# Shaping a nanobody against the sheet face of an RRM domain

The surface this nanobody covers is the β-sheet face of an RRM domain-containing protein from Euteleostomi, together with the end of its chain. Aromatic rings lie exposed on the strands, with lysines and arginines around them.

Target sequence: MNKLYIGNLSENAAPSDLESIFKDAKIPVSGPFLVKTGYAFVDCPDESWALKAIEALSGGPQPGRPSASALRRLP

Starting nanobody: QVQLVESGGGSVQAGGSLRLSCVASGDTDRILLMGWFRQAPGKEREGVAALFPAIGTPYYADSVKGRFTVSLDNAKNTVYLQMNSLKPEDTALYYCAAKGPGPDFRLTSSNFDYWGQGTQVTVSA

This is the structural model for those sequences.
């Protein structure tokens, strides 16, 4: 449905790191984080939440924290 | 680093079909996008089709929609391009390409990091 690309992750980022970040930002997800080397995917419940995630999680680089350029909705 | 090896090119008459294969090896967990480009003589290299290996989502250039299908066999680290209803204008050198992580998903040659040697497809009238 509304899948986010999450980039700019450290190579040792874990799903639990992303779960904590989304929980703290109060952004719900509708499936597991699929974590790869340097990036991840996650489904949001709808387009509105995906856009909120991009807004809320925009910022400078931090361990396990995506930046604005790192979060995109898939086409 | 990532290594890409294409195969399956050849000659076919218009209306025919071919299936290209691209085997990826090396640091494949880092690959975000994998796909196919083509270059006809005297033309720029253009994107044909790609997919996100982690999630399987494909996308296509308008000129090949409905005729070409890109797919992945994760067990073999192999991406395929099934080309049906081939036309003479599909004649080109076809390249497998891959892109590492990043927020730019455009199917442009400057956006892709790893390239195969190419496999020739020739479609005669």
């Amino acid at each position: 449905m509304n899948k986010l690309y999450i980039g700019n992750l450290s190579e040792n980022a874990a799903p639990s790191d992303l779960e904590s970040i989304f929980k703290d930002a109060k952004i719900p997800v509708s499936g597991p984080f699929l974590v790869k080397t340097g990036y991840a995917f996650v489904d949001c419940p709808d387009e509105s939440w995906a856009l909120k995630a991009i807004e809320a999680l925009s910022g400078g680089p931090q361990p396990g924290r995506p930046s604005a350029s790192a979060l995109r909705r898939l086409p | 680093q990532v290594q890409l090896v294409e195969s399956g090119g050849g000659s076919v008459q218009a209306g025919g079909s071919l299936r290209l294969s691209c085997v990826a090896s090396g640091d494949t967990d880092r690959i975000l996008l994998m796909g196919w480009f083509r270059q006809a003589p005297g033309k720029e290299r253009e994107g044909v089709a790609a997919l996100f290996p982690a999630i399987g989502t494909p996308y296509y250039a308008d000129s090949v929609k409905g005729r070409f299908t890109v797919s992945l066999d994760n067990a073999k680290n192999t991406v395929y391009l099934q080309m049906n209803s081939l036309k003479p204008e599909d004649t080109a050198l076809y390249y497998c390409a891959a892109k590492g992580p990043g927020p730019d998903f455009r199917l442009t040659s400057s956006n892709f990091d790893y390239w195969g040697q190419g496999t020739q497809v020739t479609v005669s009238a």

Numbering runs sequentially along each chain and follows no antibody scheme. Every structure and every statement about binding here is a computed prediction, and none is measured. Each mutant is built on the current lead, initially the starting nanobody, and compared with it.

## I55L

Swapping in I55L is predicted to leave the nanobody an equally good binder. In CDR2, isoleucine rests against target K3, F41 and L74. Leucine keeps K3 and F41 but lets go of L74, and binder P103 loses its contact with target S69 and its backbone hydrogen bond to R72. A similarly sized aliphatic group seems acceptable, but the lead is unchanged.

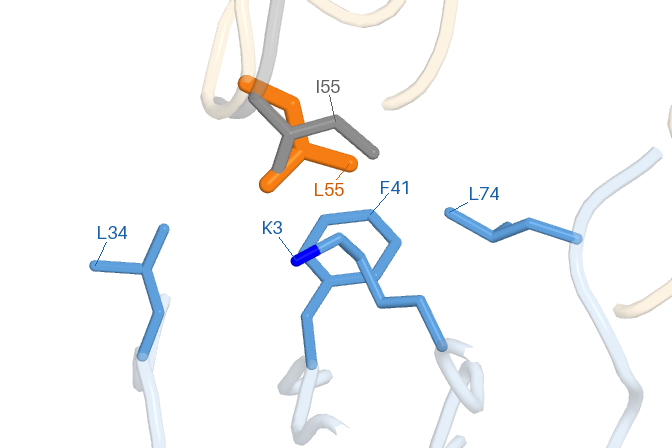
I55L, with the old side chain in gray, the new one in orange, and target K3, L34, F41 and L74 in blue. Here and below, any dashes link polar atoms that lie close in one sampled model; the text counts only contacts that most of the models share.

## F105Y

For F105Y, predicted affinity is far lower than for the current lead. This CDR3 phenylalanine nestles among target Y5, R72 and L74. The mutant cannot be placed reliably, so we can only infer that the site has no room or partner for an added hydroxyl.

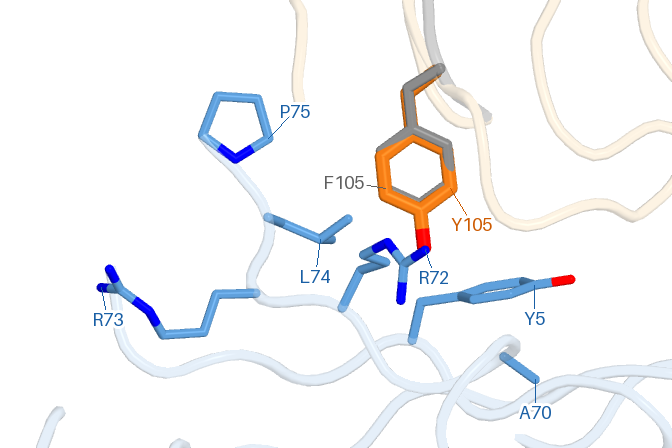
F105Y beside target Y5, R72, L74 and P75.

## D29N

The D29N mutant's engagement with the target likely remains steady. In CDR1, aspartate forms a salt bridge with target K36 and hydrogen bonds to T37, including its backbone. Neutral asparagine retains only a hydrogen bond to T37, suggesting that the charge contributes little here. The lead keeps D29.

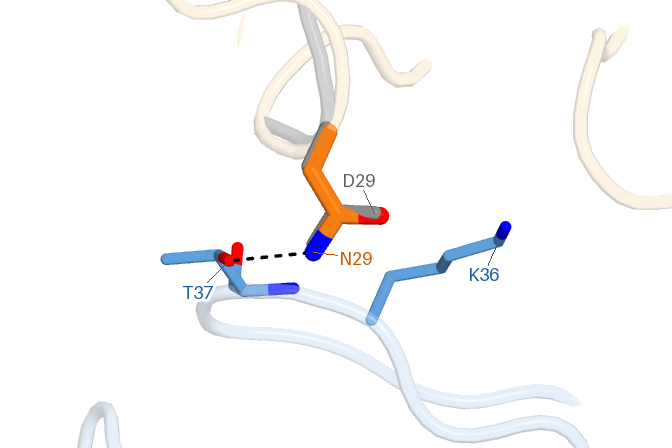
D29N beside target K36 and T37.

## F52W

In predicted binding, F52W makes the nanobody inferior to the current lead. The CDR2 phenylalanine lies against target F41 and L74. Tryptophan keeps both and reaches P75, while binder P103 leaves target S69. These contacts do not readily explain the decline, though the larger ring may fit less comfortably.

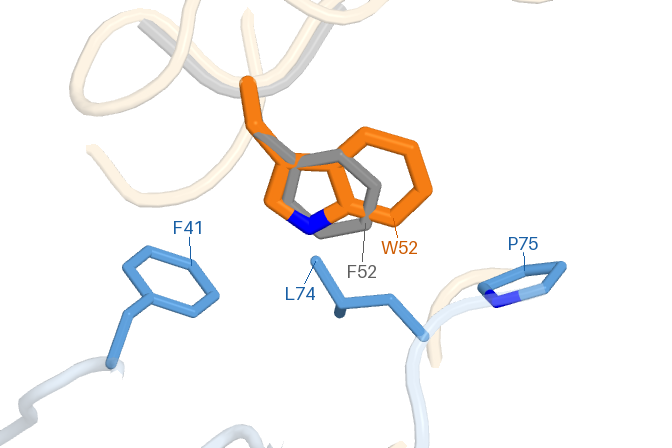
F52W beside target F41, L74 and P75.

## L32Y

Carrying L32Y, the modelled complex appears much less stable than that of the current lead. This CDR1 leucine sits among the rings of target Y5, Y39 and F41. No dependable arrangement emerges for the mutant, perhaps because a long, rigid tyrosine crowds that cluster.

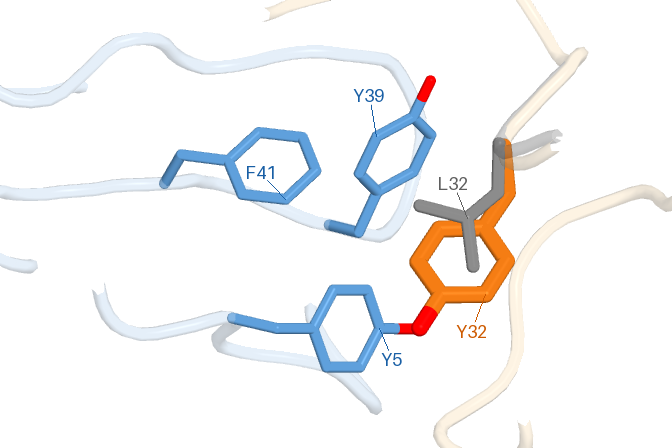
L32Y beside target Y5, Y39 and F41.

## L32W/P101Y

L32W/P101Y is predicted to lower affinity sharply. In the lead, L32 meets the target's aromatic cluster and P101, in CDR3, leans on target Y39. The mutant's placement is uncertain. Excess bulk is a plausible cause, but the two substitutions cannot be separated here.

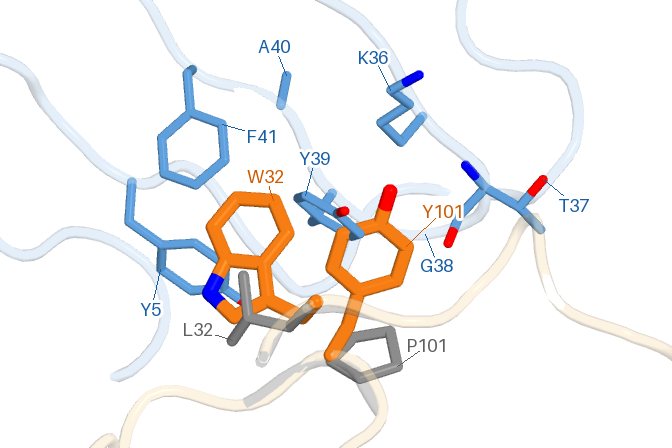
L32W/P101Y laid onto the earlier design's pose, near target Y5, K36, Y39 and F41.

## L32I/P101Y

Introducing L32I/P101Y is expected to give a weaker binder. Of leucine's aromatic partners on the target, isoleucine keeps only Y5. Tyrosine preserves proline's contact with target Y39 and adds a hydrogen bond to the T37 backbone, while binder D29 loses its links to target K36 and T37. New packing elsewhere, binder Y59 on target P75 and binder P103 on target Y5, apparently fails to compensate.

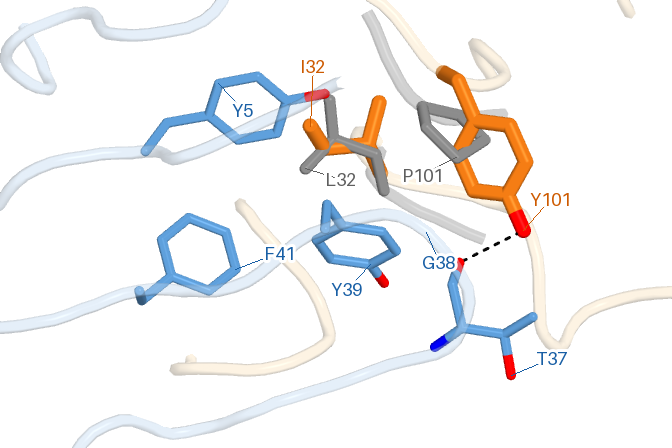
L32I/P101Y beside target Y5, T37, Y39 and F41.

## I55E/F105Q

With I55E/F105Q, computed affinity falls far below the current lead's. Binder I55 covers target K3, F41 and L74, and binder F105 covers target Y5, R72 and L74. The mutant has no trustworthy bound structure. Polar replacements presumably sacrifice hydrophobic packing, although either could account for most of the loss.

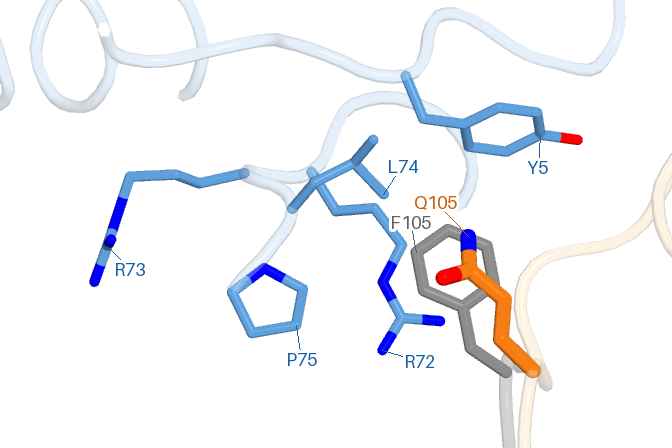
The F105Q substitution beside target Y5, R72, L74 and P75.

## D29H/G102Q

The D29H/G102Q mutant's engagement with the target is predicted to fade. Histidine merely grazes target T37 and Y39, giving up aspartate's salt bridge and hydrogen bonds. In CDR3, glutamine loses glycine's backbone hydrogen bond to target Y5, which binder P101 takes over. Binder L32 also leaves target F41, and binder P103 loses its hydrogen bond to target R72, suggesting that the loops settle less favorably.

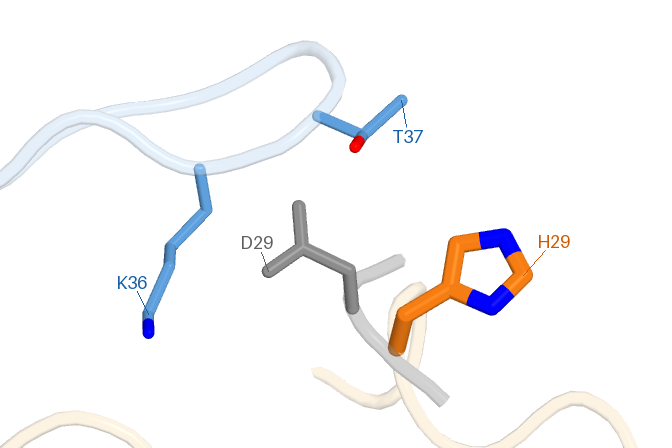
The D29H substitution beside target K36 and T37.

## I55F

As a binder, the I55F mutant is predicted to be inferior to the current lead. The ring touches target K3, F41 and L74 just as isoleucine does, but neighboring binder A54 loses contact with target K36. The extra volume may nudge CDR2 aside without finding a new partner.

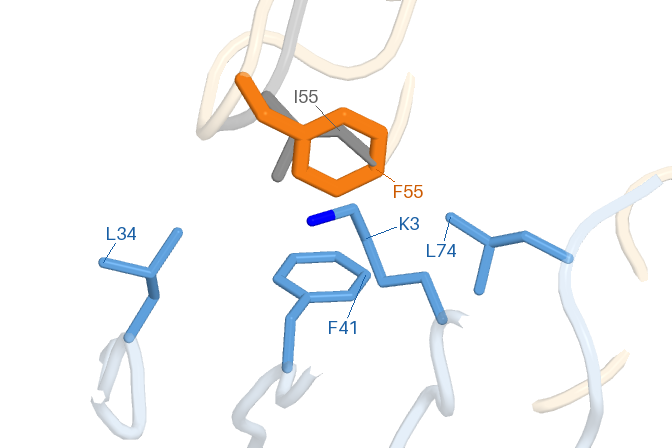
I55F beside target K3, L34, F41 and L74.

## K99R/F105P

With K99R/F105P, the modelled complex appears less stable. Binder K99, in CDR3, has no consistent target contact, whereas F105 fits against target Y5, R72 and L74. The new contacts cannot be assigned with confidence. Proline removes the aromatic ring and restricts the backbone, a likely cost, though arginine may also contribute.

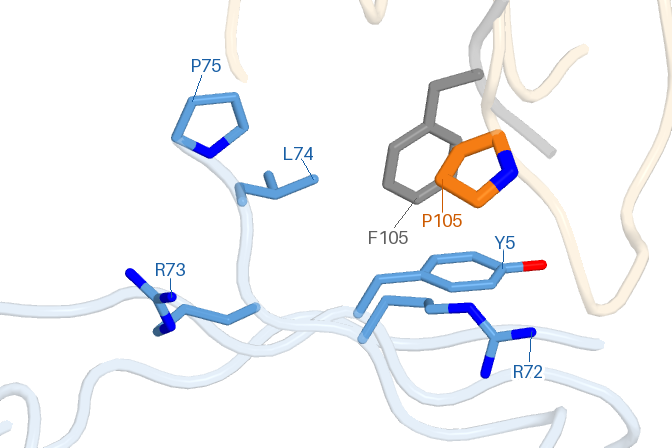
The F105P substitution beside target Y5, R72, L74 and P75.

## T57Y/G102N

T57Y/G102N is predicted to enhance affinity, and it becomes the current lead. In CDR2, threonine makes no lasting contact, but tyrosine reaches target K3, L74 and P75 and hydrogen bonds to the P75 backbone. Asparagine preserves glycine's backbone hydrogen bond to target Y5.

Binder Y59 and P103 gain packing against target P75 and Y5, respectively, while binder D29 releases target K36 and T37. Tyrosine's combination of a broad ring and a polar tip offers an attractive explanation, but neither substitution is tested alone. Both are carried forward.

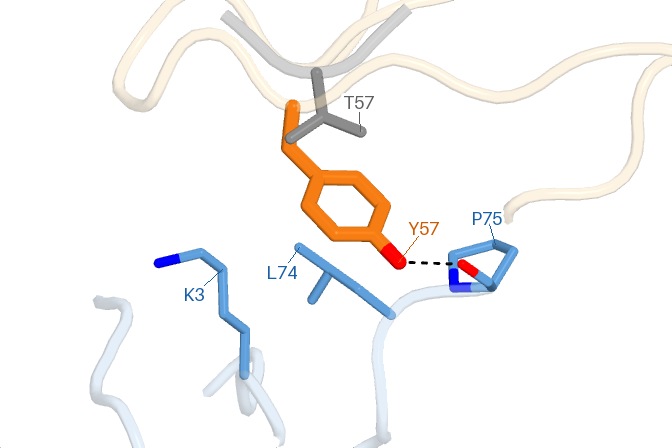
The T57Y substitution beside target K3, L74 and P75.

## I55T/P101Y

Swapping in I55T/P101Y is expected to leave a much weaker binder. In the current lead, I55 contacts target F41 and P101 contacts target Y39. The mutant finds no convincing position on the target. Threonine may weaken a hydrophobic contact, and tyrosine may disturb CDR3. Every mutant containing P101Y fares poorly, but always alongside another substitution.

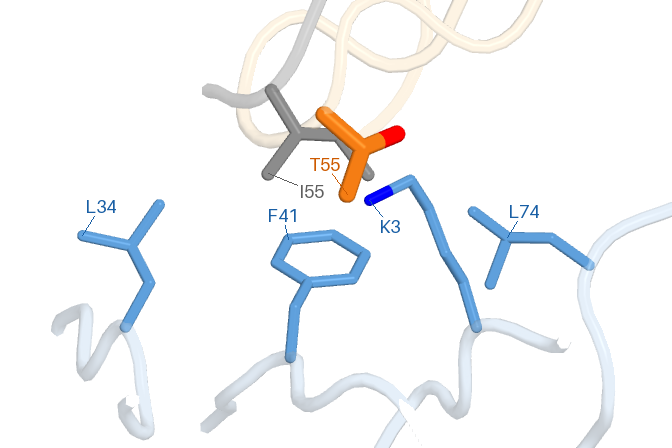
I55T laid onto the earlier design's pose, near target K3, L34, F41 and L74.

## L32I

For L32I alone, predicted affinity is similar to the current lead's. Leucine now touches target Y5 and Y39, and isoleucine keeps these while adding F41. This tolerance hints that P101Y is the liability in L32I/P101Y, although the backgrounds differ. The lead retains leucine.

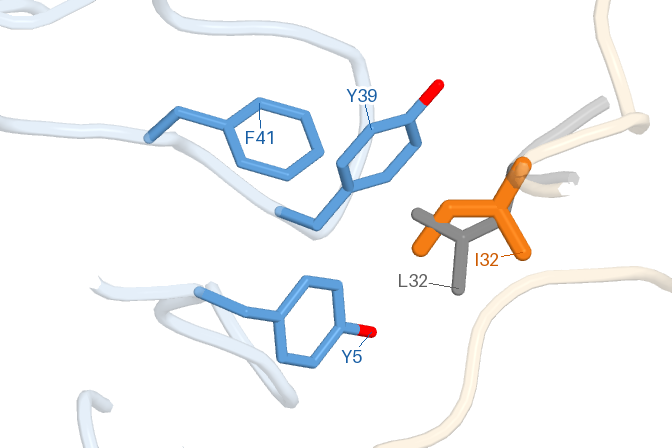
L32I beside target Y5, Y39 and F41.

## F52L

The F52L mutant's modelled engagement with the target drops steeply. In the current lead, F52 spans target F41, L74 and P75, and with leucine the bound arrangement is unresolved. Since tryptophan also does worse, this site seems to suit a flat ring of phenylalanine's size.

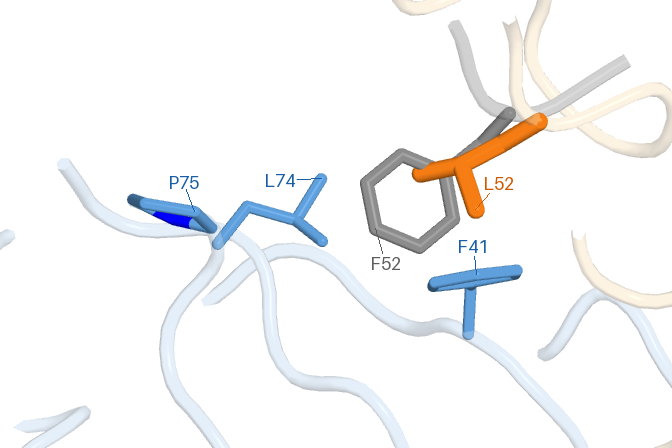
F52L beside target F41, L74 and P75.

## F52L/P103L

In predicted binding, F52L/P103L is inferior to the current lead. Binder L52 keeps target F41 and L74 but misses P75. In CDR3, proline touches target Y5 and R72, and its replacement extends to S69, A70 and L71 and makes a backbone hydrogen bond to R72. Binder D29 regains target K36, while binder Y57 slips off target K3 and L74. The setback is smaller than with F52L alone, so P103L may partly compensate, but neither is kept.

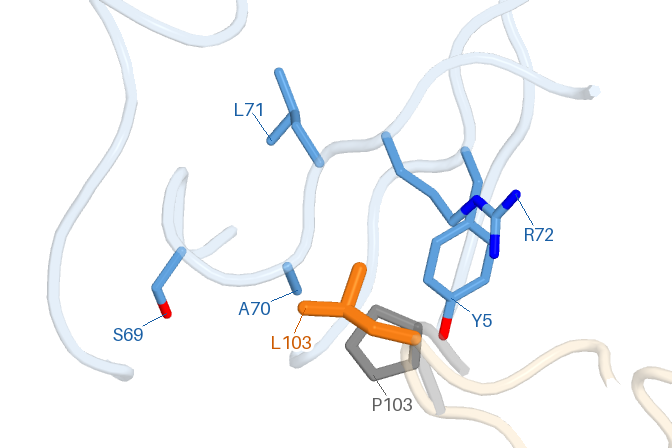
The P103L substitution beside target Y5, S69, A70, L71 and R72.

## Y59M

Carrying Y59M, the computed complex appears less stable. The CDR2 tyrosine lies against target P75, which methionine only brushes. Binder F52 also loses target P75, and binder Y57 loses target K3, although L32, I55 and P103 of the binder gain contacts. Aromatic faces pair well with proline rings, and a flexible methionine may be a poor substitute.

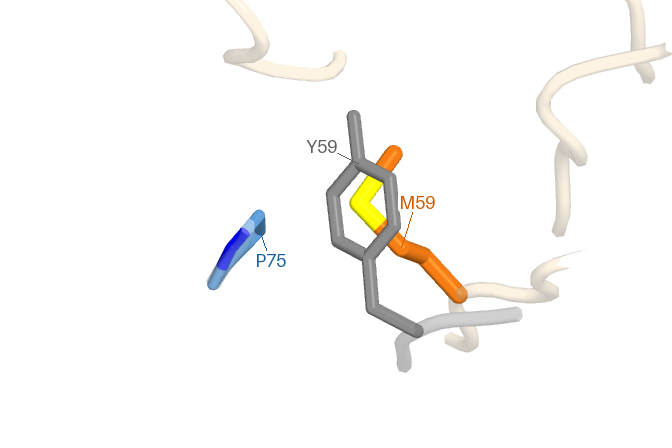
Y59M beside target P75.

## A54D

A54D is predicted to enhance affinity, and it becomes the current lead. The CDR2 alanine scarcely reaches target L34, K36 and F41. Aspartate settles against K36 and F41, forms a salt bridge with K36 and hydrogen bonds to target Y39. This single substitution accounts for the gain, probably because its carboxylate finds both a positive charge and a hydroxyl donor within reach.

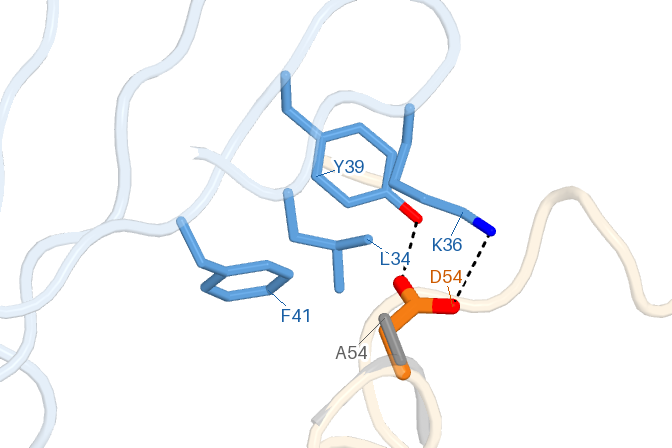
A54D beside target L34, K36, Y39 and F41.

## The final design

The best design overall is A54D/T57Y/G102N. It is predicted to bind far better than the starting nanobody, and its interface is modelled with confidence.

Final sequence: QVQLVESGGGSVQAGGSLRLSCVASGDTDRILLMGWFRQAPGKEREGVAALFPDIGYPYYADSVKGRFTVSLDNAKNTVYLQMNSLKPEDTALYYCAAKGPNPDFRLTSSNFDYWGQGTQVTVSA

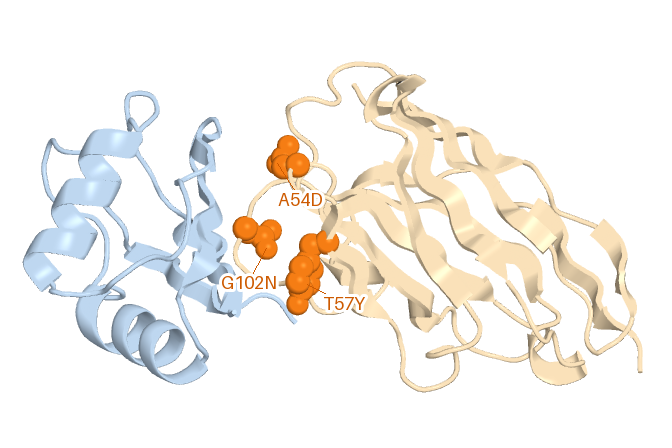
The whole final complex, with the target in pale blue, the binder in pale orange, and the side chains that differ from the start as orange spheres.

## What this target wants from a binder

The predictions favor a closely fitted hydrophobic center. Binder F52 covers target F41, L74 and P75, and binder F105 covers target Y5, R72, L74 and P75. Medium aliphatic side chains suit binder positions 32 and 55, where leucine and isoleucine perform alike. In CDR3, P101 and P103 rest on the target's tyrosines, and the backbone at position 102 hydrogen bonds to target Y5.

Around that center, the predictions favor aspartate at binder position 54, facing target K36 and Y39, whereas the charge at binder position 29 appears dispensable. They also favor tyrosines at binder positions 57 and 59 against the target's terminal proline, with Y57 supported only in combination with N102.

The changes to avoid are aromatic bulk at binder positions 32 and 55, departures from phenylalanine at 52 and 105, and loss of the ring at 59. Polar residues at 55 and tyrosine at 101 also look unfavorable, though that evidence comes only from paired substitutions.